Substitutions in a minibinder against a DUF1579 protein

The target is a DUF1579 domain-containing protein from Pseudomonadota.

Target sequence: MSDPSLEQHRHDWDWLVGAWNVRHRRLKERLTGNTEWDEFNGTSRMWQTVNGFGTVDDDWLDIPGGAYRAMAVRGFDTQTRQWSIWWFDERYPQSLGEPVRGGFRDGVGEFIGDDTLRGQPIKARFRWTEITATSARWEQAFSPDNGATWEVNWWMAFTRA

Starting binder: VAFATIEDFAKDLIRRARSADPRERKNALYQLRQLLNDPHASFHREAAPYYDEIDRLLEADRR

Structure prediction before any mutation:
Amino acid sequence: MSDPSLEQHRHDWDWLVGAWNVRHRRLKERLTGNTEWDEFNGTSRMWQTVNGFGTVDDDWLDIPGGAYRAMAVRGFDTQTRQWSIWWFDERYPQSLGEPVRGGFRDGVGEFIGDDTLRGQPIKARFRWTEITATSARWEQAFSPDNGATWEVNWWMAFTRA
Amino acid sequence: VAFATIEDFAKDLIRRARSADPRERKNALYQLRQLLNDPHASFHREAAPYYDEIDRLLEADRR
């Protein structure tokens, strides 16, 4: 039997389509007690594919150490009803990381995955919040304790270009 | 310039962090700190042999 409730998920990312200016803030050291942040600008251009079950964005990050390009790829799993999100970095595109997985609820996107930092297991969490037609916020956080506590370490403020 | 592996990229950054050119040195140190704090499992596996050297470079830069 087809499931009509799956069709709504083709539209989960409609609000992100197009071109964005992005203000970045990234914590210089993570899970160390460090409180110093870097700030830099970037851009993002996002489009949908796979008739809405897939997305690609082309991102430019103008960091002080040398600007680079990156790509986020998102795919929908109809069995779990979750999105997976992968990140590609032009500096090492052969080293695909582990995806985060999740979805949207009440206008907030939350995506969690397992990873490691300097050999230690962590959880990584993405959140999309404050979503409007012309603006949105994204954050990343890490947990060293299986999700009991979280350190936010990267913010993105999106505004339409 | 593209690198075949993240290990090769890390080694190039380490070389550049020792450059006589202070701009090249600062740019490389910035990227080393950022990548050391990246949770990407493949990165940490490939960079693990260089952690002591990277830590020494970053500590020296803080002085």

None of these binders has been made or tested; all structures and outcomes are computed.

Binder Asn27 and Leu36, in helix 2, touch target Gly65 and Arg118 respectively. Before I order Asn27 to Ser with Leu36 to Ala, does the pair hurt binding?

Prediction: No, it's essentially neutral, and the starting binder remains the baseline. Ser27 hydrogen-bonds to the target's Gly65 backbone, perhaps offsetting the packing lost with the smaller Ala36.

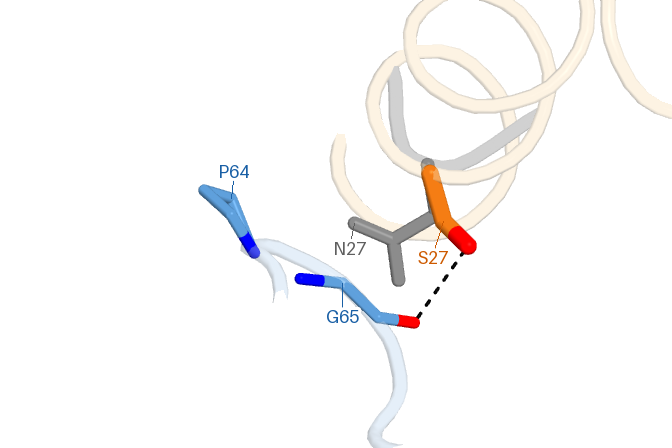
Asn27 to Ser near target Pro64 and Gly65, with the old side chain gray, the new orange and target residues blue. The close-ups each come from a single predicted structure, whose polar contacts are dashed; the discussion ignores those that don't recur across predictions.

Binder Ala4 hydrogen-bonds to target Gln94, Tyr30 to target Asp38, and loop residue Asn37 to the target backbone at Lys28 and Arg30. What's the likely effect of Ala4 to Asp, Tyr30 to His and Asn37 to Asp?

Prediction: Likely a large loss in binding. No reliable complex emerges, so contacts cannot identify the cause.

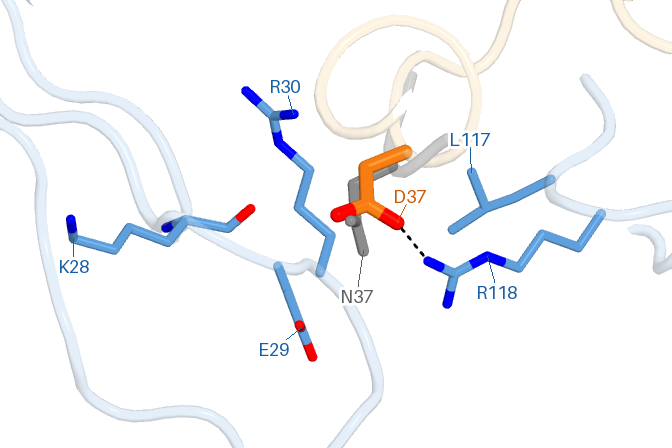
Asn37 to Asp near target Lys28, Glu29 and Arg30.

Binder Tyr30 also lies against target Ile63, Pro64 and Gly65, Leu35 against target Tyr92, and loop residue His40 against target Ser95 and Gly97. How would you categorise Tyr30 to His, Leu35 to Met and His40 to Asn together: affinity-enhancing, reducing or neutral?

Prediction: Affinity-enhancing, and this mutant becomes the baseline. His30 still touches target Pro64 and Gly65, Met35 packs against target Tyr92, and Asn40 retains a hydrogen bond to the target's Ser95 backbone. These familiar contacts leave the gain unexplained.

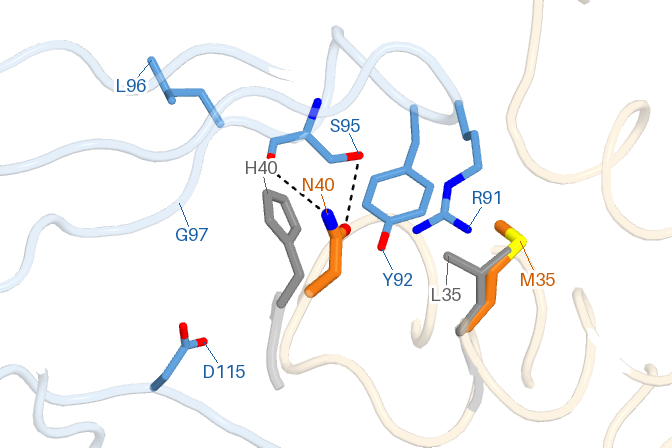
His40 to Asn and Leu35 to Met near target Tyr92, Ser95 and Gly97.

Binder Gln31, in helix 2, hydrogen-bonds to the target's Gly65 backbone, while Ala41, starting helix 3, grazes target Thr116. Does Gln31 to Phe with Ala41 to Ser sacrifice binding strength?

Prediction: Yes, a great deal, leaving no dependable binding mode. Phenylalanine cannot supply glutamine's hydrogen bond, which may contribute.

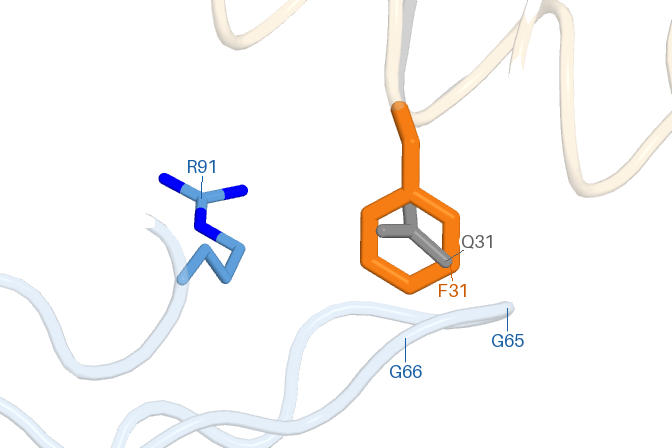
Gln31 to Phe near target Gly65, Gly66 and Arg91.

Binder Arg33 (helix 2) and Asp55 (helix 3) form salt bridges with target Glu29 and Arg118 respectively. Would a mutant with Arg33 to Lys and Asp55 to Leu bind weaker than the baseline, or stronger?

Prediction: Weaker, most likely. Lys33 keeps its bridge, but Leu55 has no lasting target contact, suggesting that the lost charge pair matters.

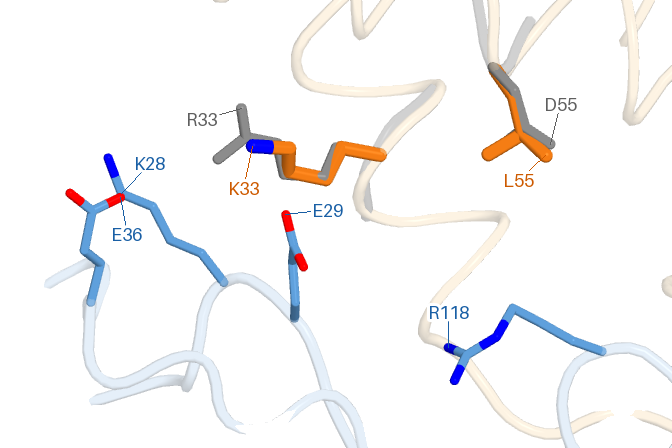
Arg33 to Lys and Asp55 to Leu near target Glu29 and Arg118.

Binder Ile6, in helix 1, rests on target Tyr92 and Gln94; Gln34, in helix 2, hydrogen-bonds to target Arg91 and the Pro64 backbone. Before I order Ile6 to Met with Gln34 to Leu, do they hurt binding?

Prediction: Yes, binding suffers badly, and the binder's placement becomes uncertain. Leucine may be a poor match for this arginine-rich part of the target.

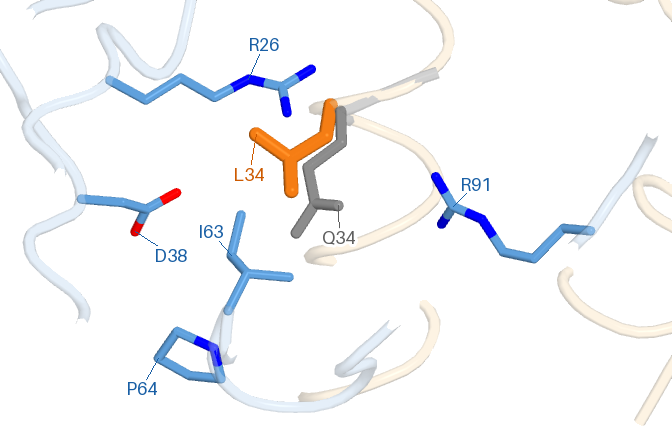
Gln34 to Leu near target Arg26, Pro64 and Arg91.

Binder Pro39, in the loop after helix 2, nestles against target Asp115, Ile122 and Phe142, while Ile6 meets target Tyr92. What's the likely effect of Ile6 to Val with Pro39 to Ala?

Prediction: Likely a gain in binding, and both substitutions join the baseline. Val6 only brushes the target. Ala39 still touches target Asp115 and Phe142, and the backbones of binder Asn40 and Ala41 now hydrogen-bond to that aspartate. Removing proline's ring may let the loop settle, though neither substitution is tested alone.

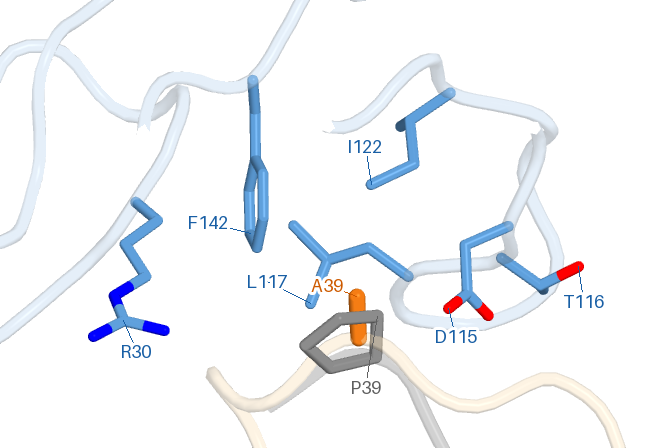
Pro39 to Ala near target Asp115, Ile122 and Phe142.

Binder Asp38, in the same loop, pairs with target Arg26, Arg30 and Arg91; Ala41 bonds to target Asp115. Is Asp38 to His with Ala41 to Ser affinity-enhancing, reducing or neutral?

Prediction: Affinity-reducing. Ser41 preserves the backbone bond, but His38 merely leans on target Tyr92. Histidine probably cannot replace a negative charge among arginines.

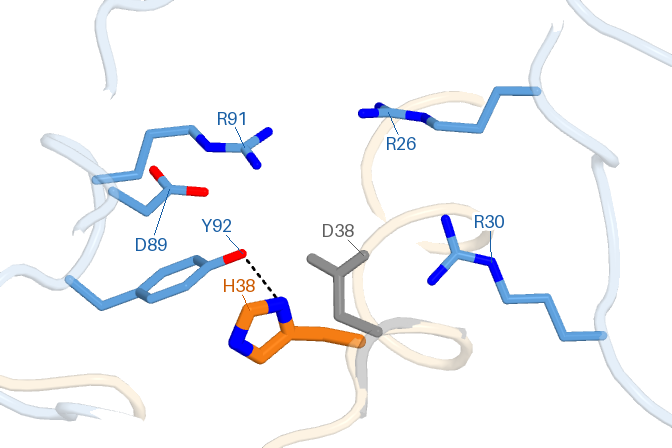
Asp38 to His near target Arg26, Arg30 and Arg91.

Near the binder's N-terminus, Ala4 skims target Gln94, while Gln34 contacts target Ile63, Pro64 and Arg91. Does Ala4 to Gly with Gln34 to Phe sacrifice binding strength?

Prediction: Yes, strength is sacrificed. Gly4's backbone bonds to target Gln94, and Phe34 sits against target Arg26, Phe40, Ile63 and Trp154. The added packing may not repay the loss of glutamine's hydrogen bonds.

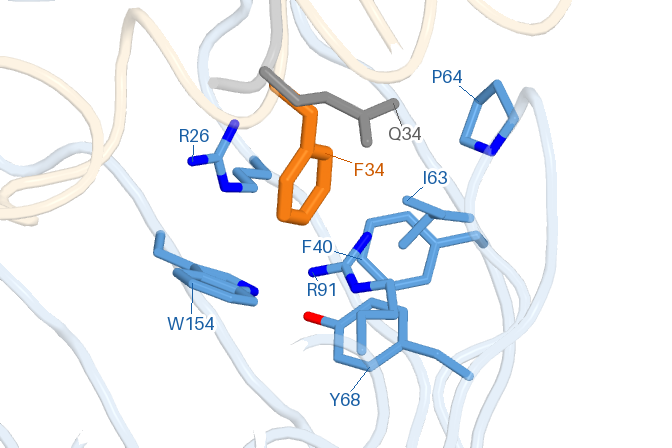
Gln34 to Phe near target Arg26, Phe40, Ile63 and Trp154.

Binder Phe9 (helix 1) touches target Arg91 and Tyr92, Asp38 engages the target's arginine cluster, and Tyr51 (helix 3) meets target Arg118. Would a mutant with Phe9 to Arg, Asp38 to His and Tyr51 to Phe bind weaker or stronger?

Prediction: Weaker than the baseline, most likely. Arg9 and Phe51 keep the same neighbours, while His38 again gives up the salt bridges, a plausible cause.

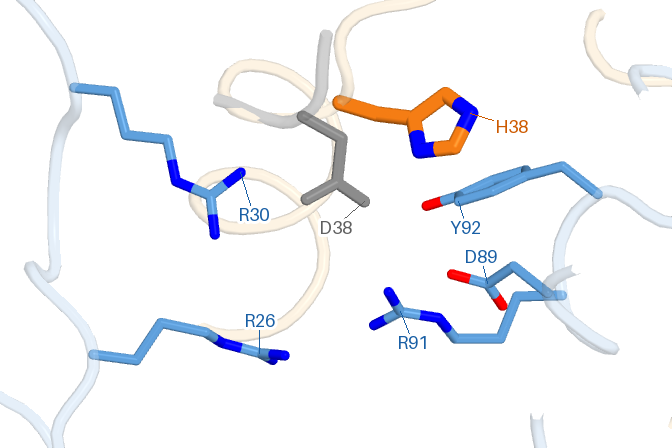
Asp38 to His beside target Arg26, Arg30, Arg91 and Tyr92.

Binder Ala4 lies at the edge of target Gln94, and Asp38 supplements its salt bridges with a hydrogen bond to target Tyr92. Before I order Ala4 to Met with Asp38 to Asn, do they hurt binding?

Prediction: Yes, severely, with no convincing complex. Asparagine has aspartate's shape without its charge, which again points to electrostatics, although Met4 may share the blame.

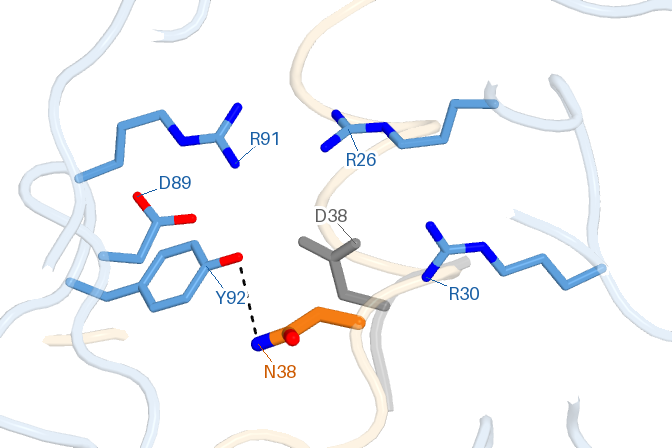
Asp38 to Asn near target Arg26, Arg30 and Arg91.

Binder Gln31 bonds to the target's Gly65 backbone, and Ala41 to target Asp115. What's the likely effect of Gln31 to Phe with Ala41 to Thr?

Prediction: Likely a loss in binding. Thr41 adds hydrogen bonds to target Asp115 and Thr116, while Phe31 trades its bond for contact with target Arg91. Both mutants carrying Phe31 fare poorly, making it the likelier culprit.

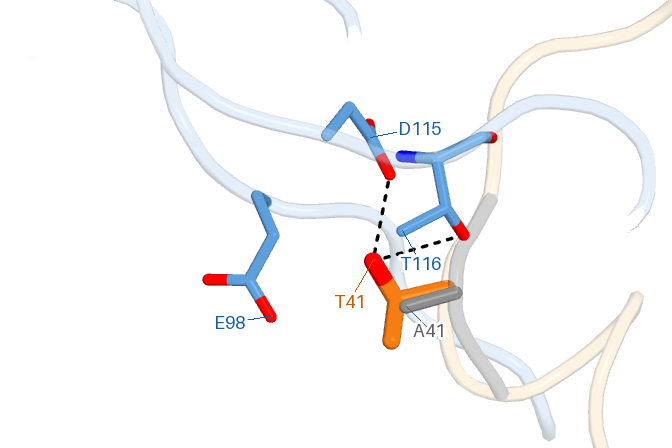
Ala41 to Thr near target Asp115 and Thr116.

Binder Arg33 lies along target Lys28 and pairs with target Glu29, while Ala41 adjoins target Asp115. How would you categorise Arg33 to Trp with Ala41 to Tyr: affinity-enhancing, reducing or neutral?

Prediction: Strongly affinity-reducing, without a trustworthy bound structure. Tryptophan cannot form the salt bridge, and tyrosine may be too bulky where the binder's backbone approaches the target.

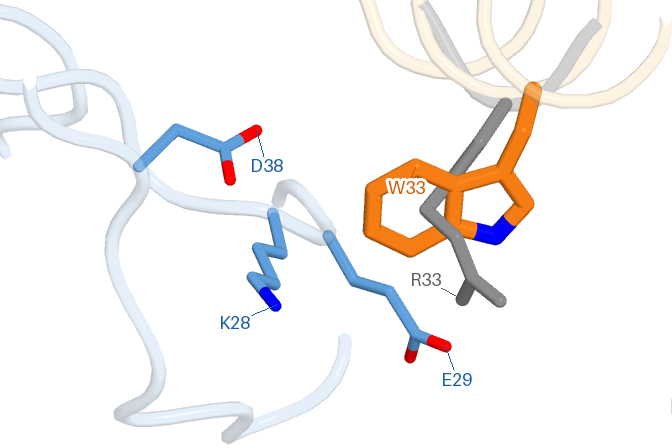
Arg33 to Trp near target Lys28 and Glu29.

In helix 3, binder Phe43 rests on target Tyr92, and Tyr51 on target Arg118. Does Phe43 to His with Tyr51 to Ala sacrifice binding strength?

Prediction: Yes, heavily, and the binder cannot be placed reliably. These aromatic rings may support both the interface and the binder's own fold.

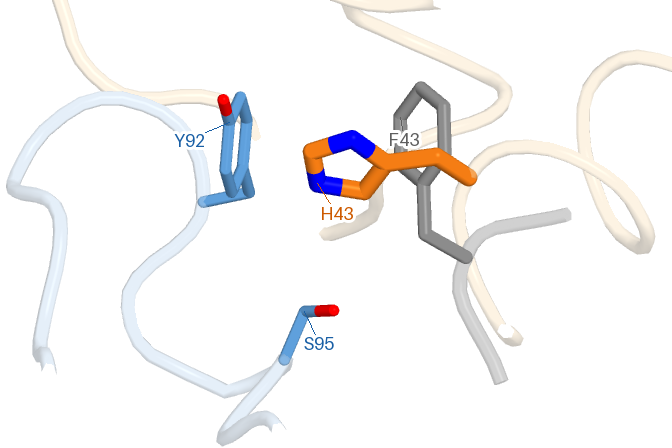
Phe43 to His near target Tyr92 and Ser95.

Binder Asn27 touches target Gly65, and Arg62, at the end of helix 3, pairs with target Glu29. Would a mutant with Asn27 to His and Arg62 to Asn bind weaker than the baseline, or stronger?

Prediction: Weaker, most likely. His27 keeps its contact, but Asn62 finds no stable partner, so the missing salt bridge probably matters.

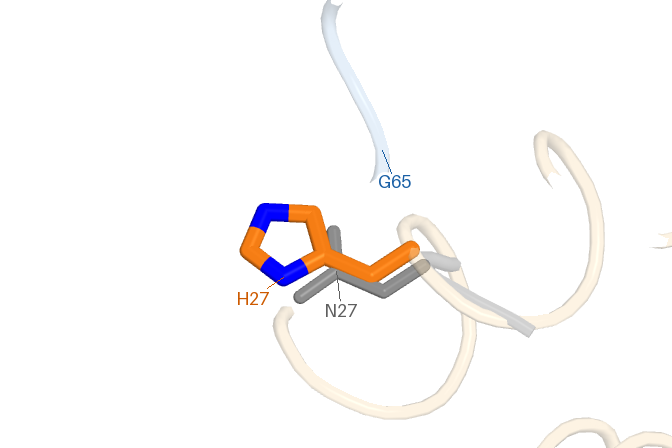
Asn27 to His near target Gly65.

Binder Gln34 contacts target Ile63, Pro64 and Arg91, while Asn37 bonds to the target backbone at Lys28 and Arg30. Before I order Gln34 to Asp with Asn37 to Tyr, do they hurt binding?

Prediction: No, they actually help, and both are kept. Asp34 forms salt bridges with target Arg26 and Arg30. Tyr37 lies against target Glu29 and Thr32, retaining backbone bonding to target Arg30. Extra negative charge and broader packing may together outweigh binder Asp38's lost bonds to target Arg91 and Tyr92.

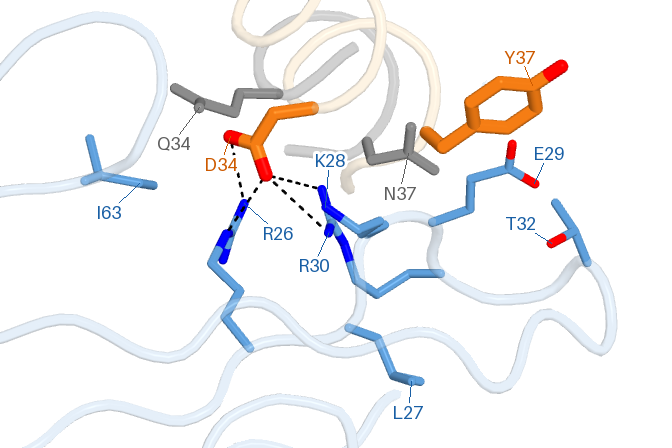
Asn37 to Tyr and Gln34 to Asp near target Arg26, Glu29, Arg30 and Thr32.

The best design carries Val6, His30, Asp34, Met35, Tyr37, Ala39 and Asn40. Its interface is modelled with confidence, and it is predicted to bind far better than the starting binder.

Final sequence: VAFATVEDFAKDLIRRARSADPRERKNALHQLRDMLYDANASFHREAAPYYDEIDRLLEADRR

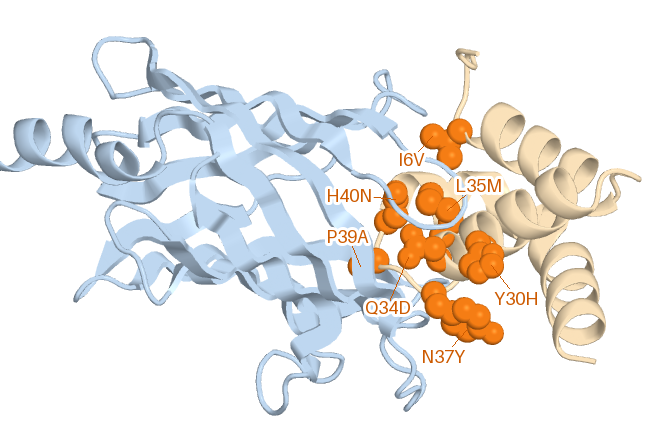
The final complex, with the target pale blue, the binder pale orange and substituted side chains as orange spheres.

What does this target want from a binder?

The predictions favor matched charges: binder aspartates at 34 and 38 facing target Arg26 and Arg30, another at 55 facing target Arg118, and basic residues at 33 and 62 facing target Glu29. They also favor small residues at binder 39 and 41 near target Asp115, and a hydrogen-bonding side chain at 31 for the target's Gly65 backbone. Hydrophobic binder residues at 6, 9 and 35 cover target Tyr92, and the best design has aromatic rings at 37, 43 and 51.

The predictions disfavor removing the charge at binder 38, 55 or 62, hydrophobic replacements at 31 or 34, bulky rings at 33 and 41, and replacing Phe43 and Tyr51 with smaller residues. Because every mutant combines substitutions, each single-position preference remains an inference.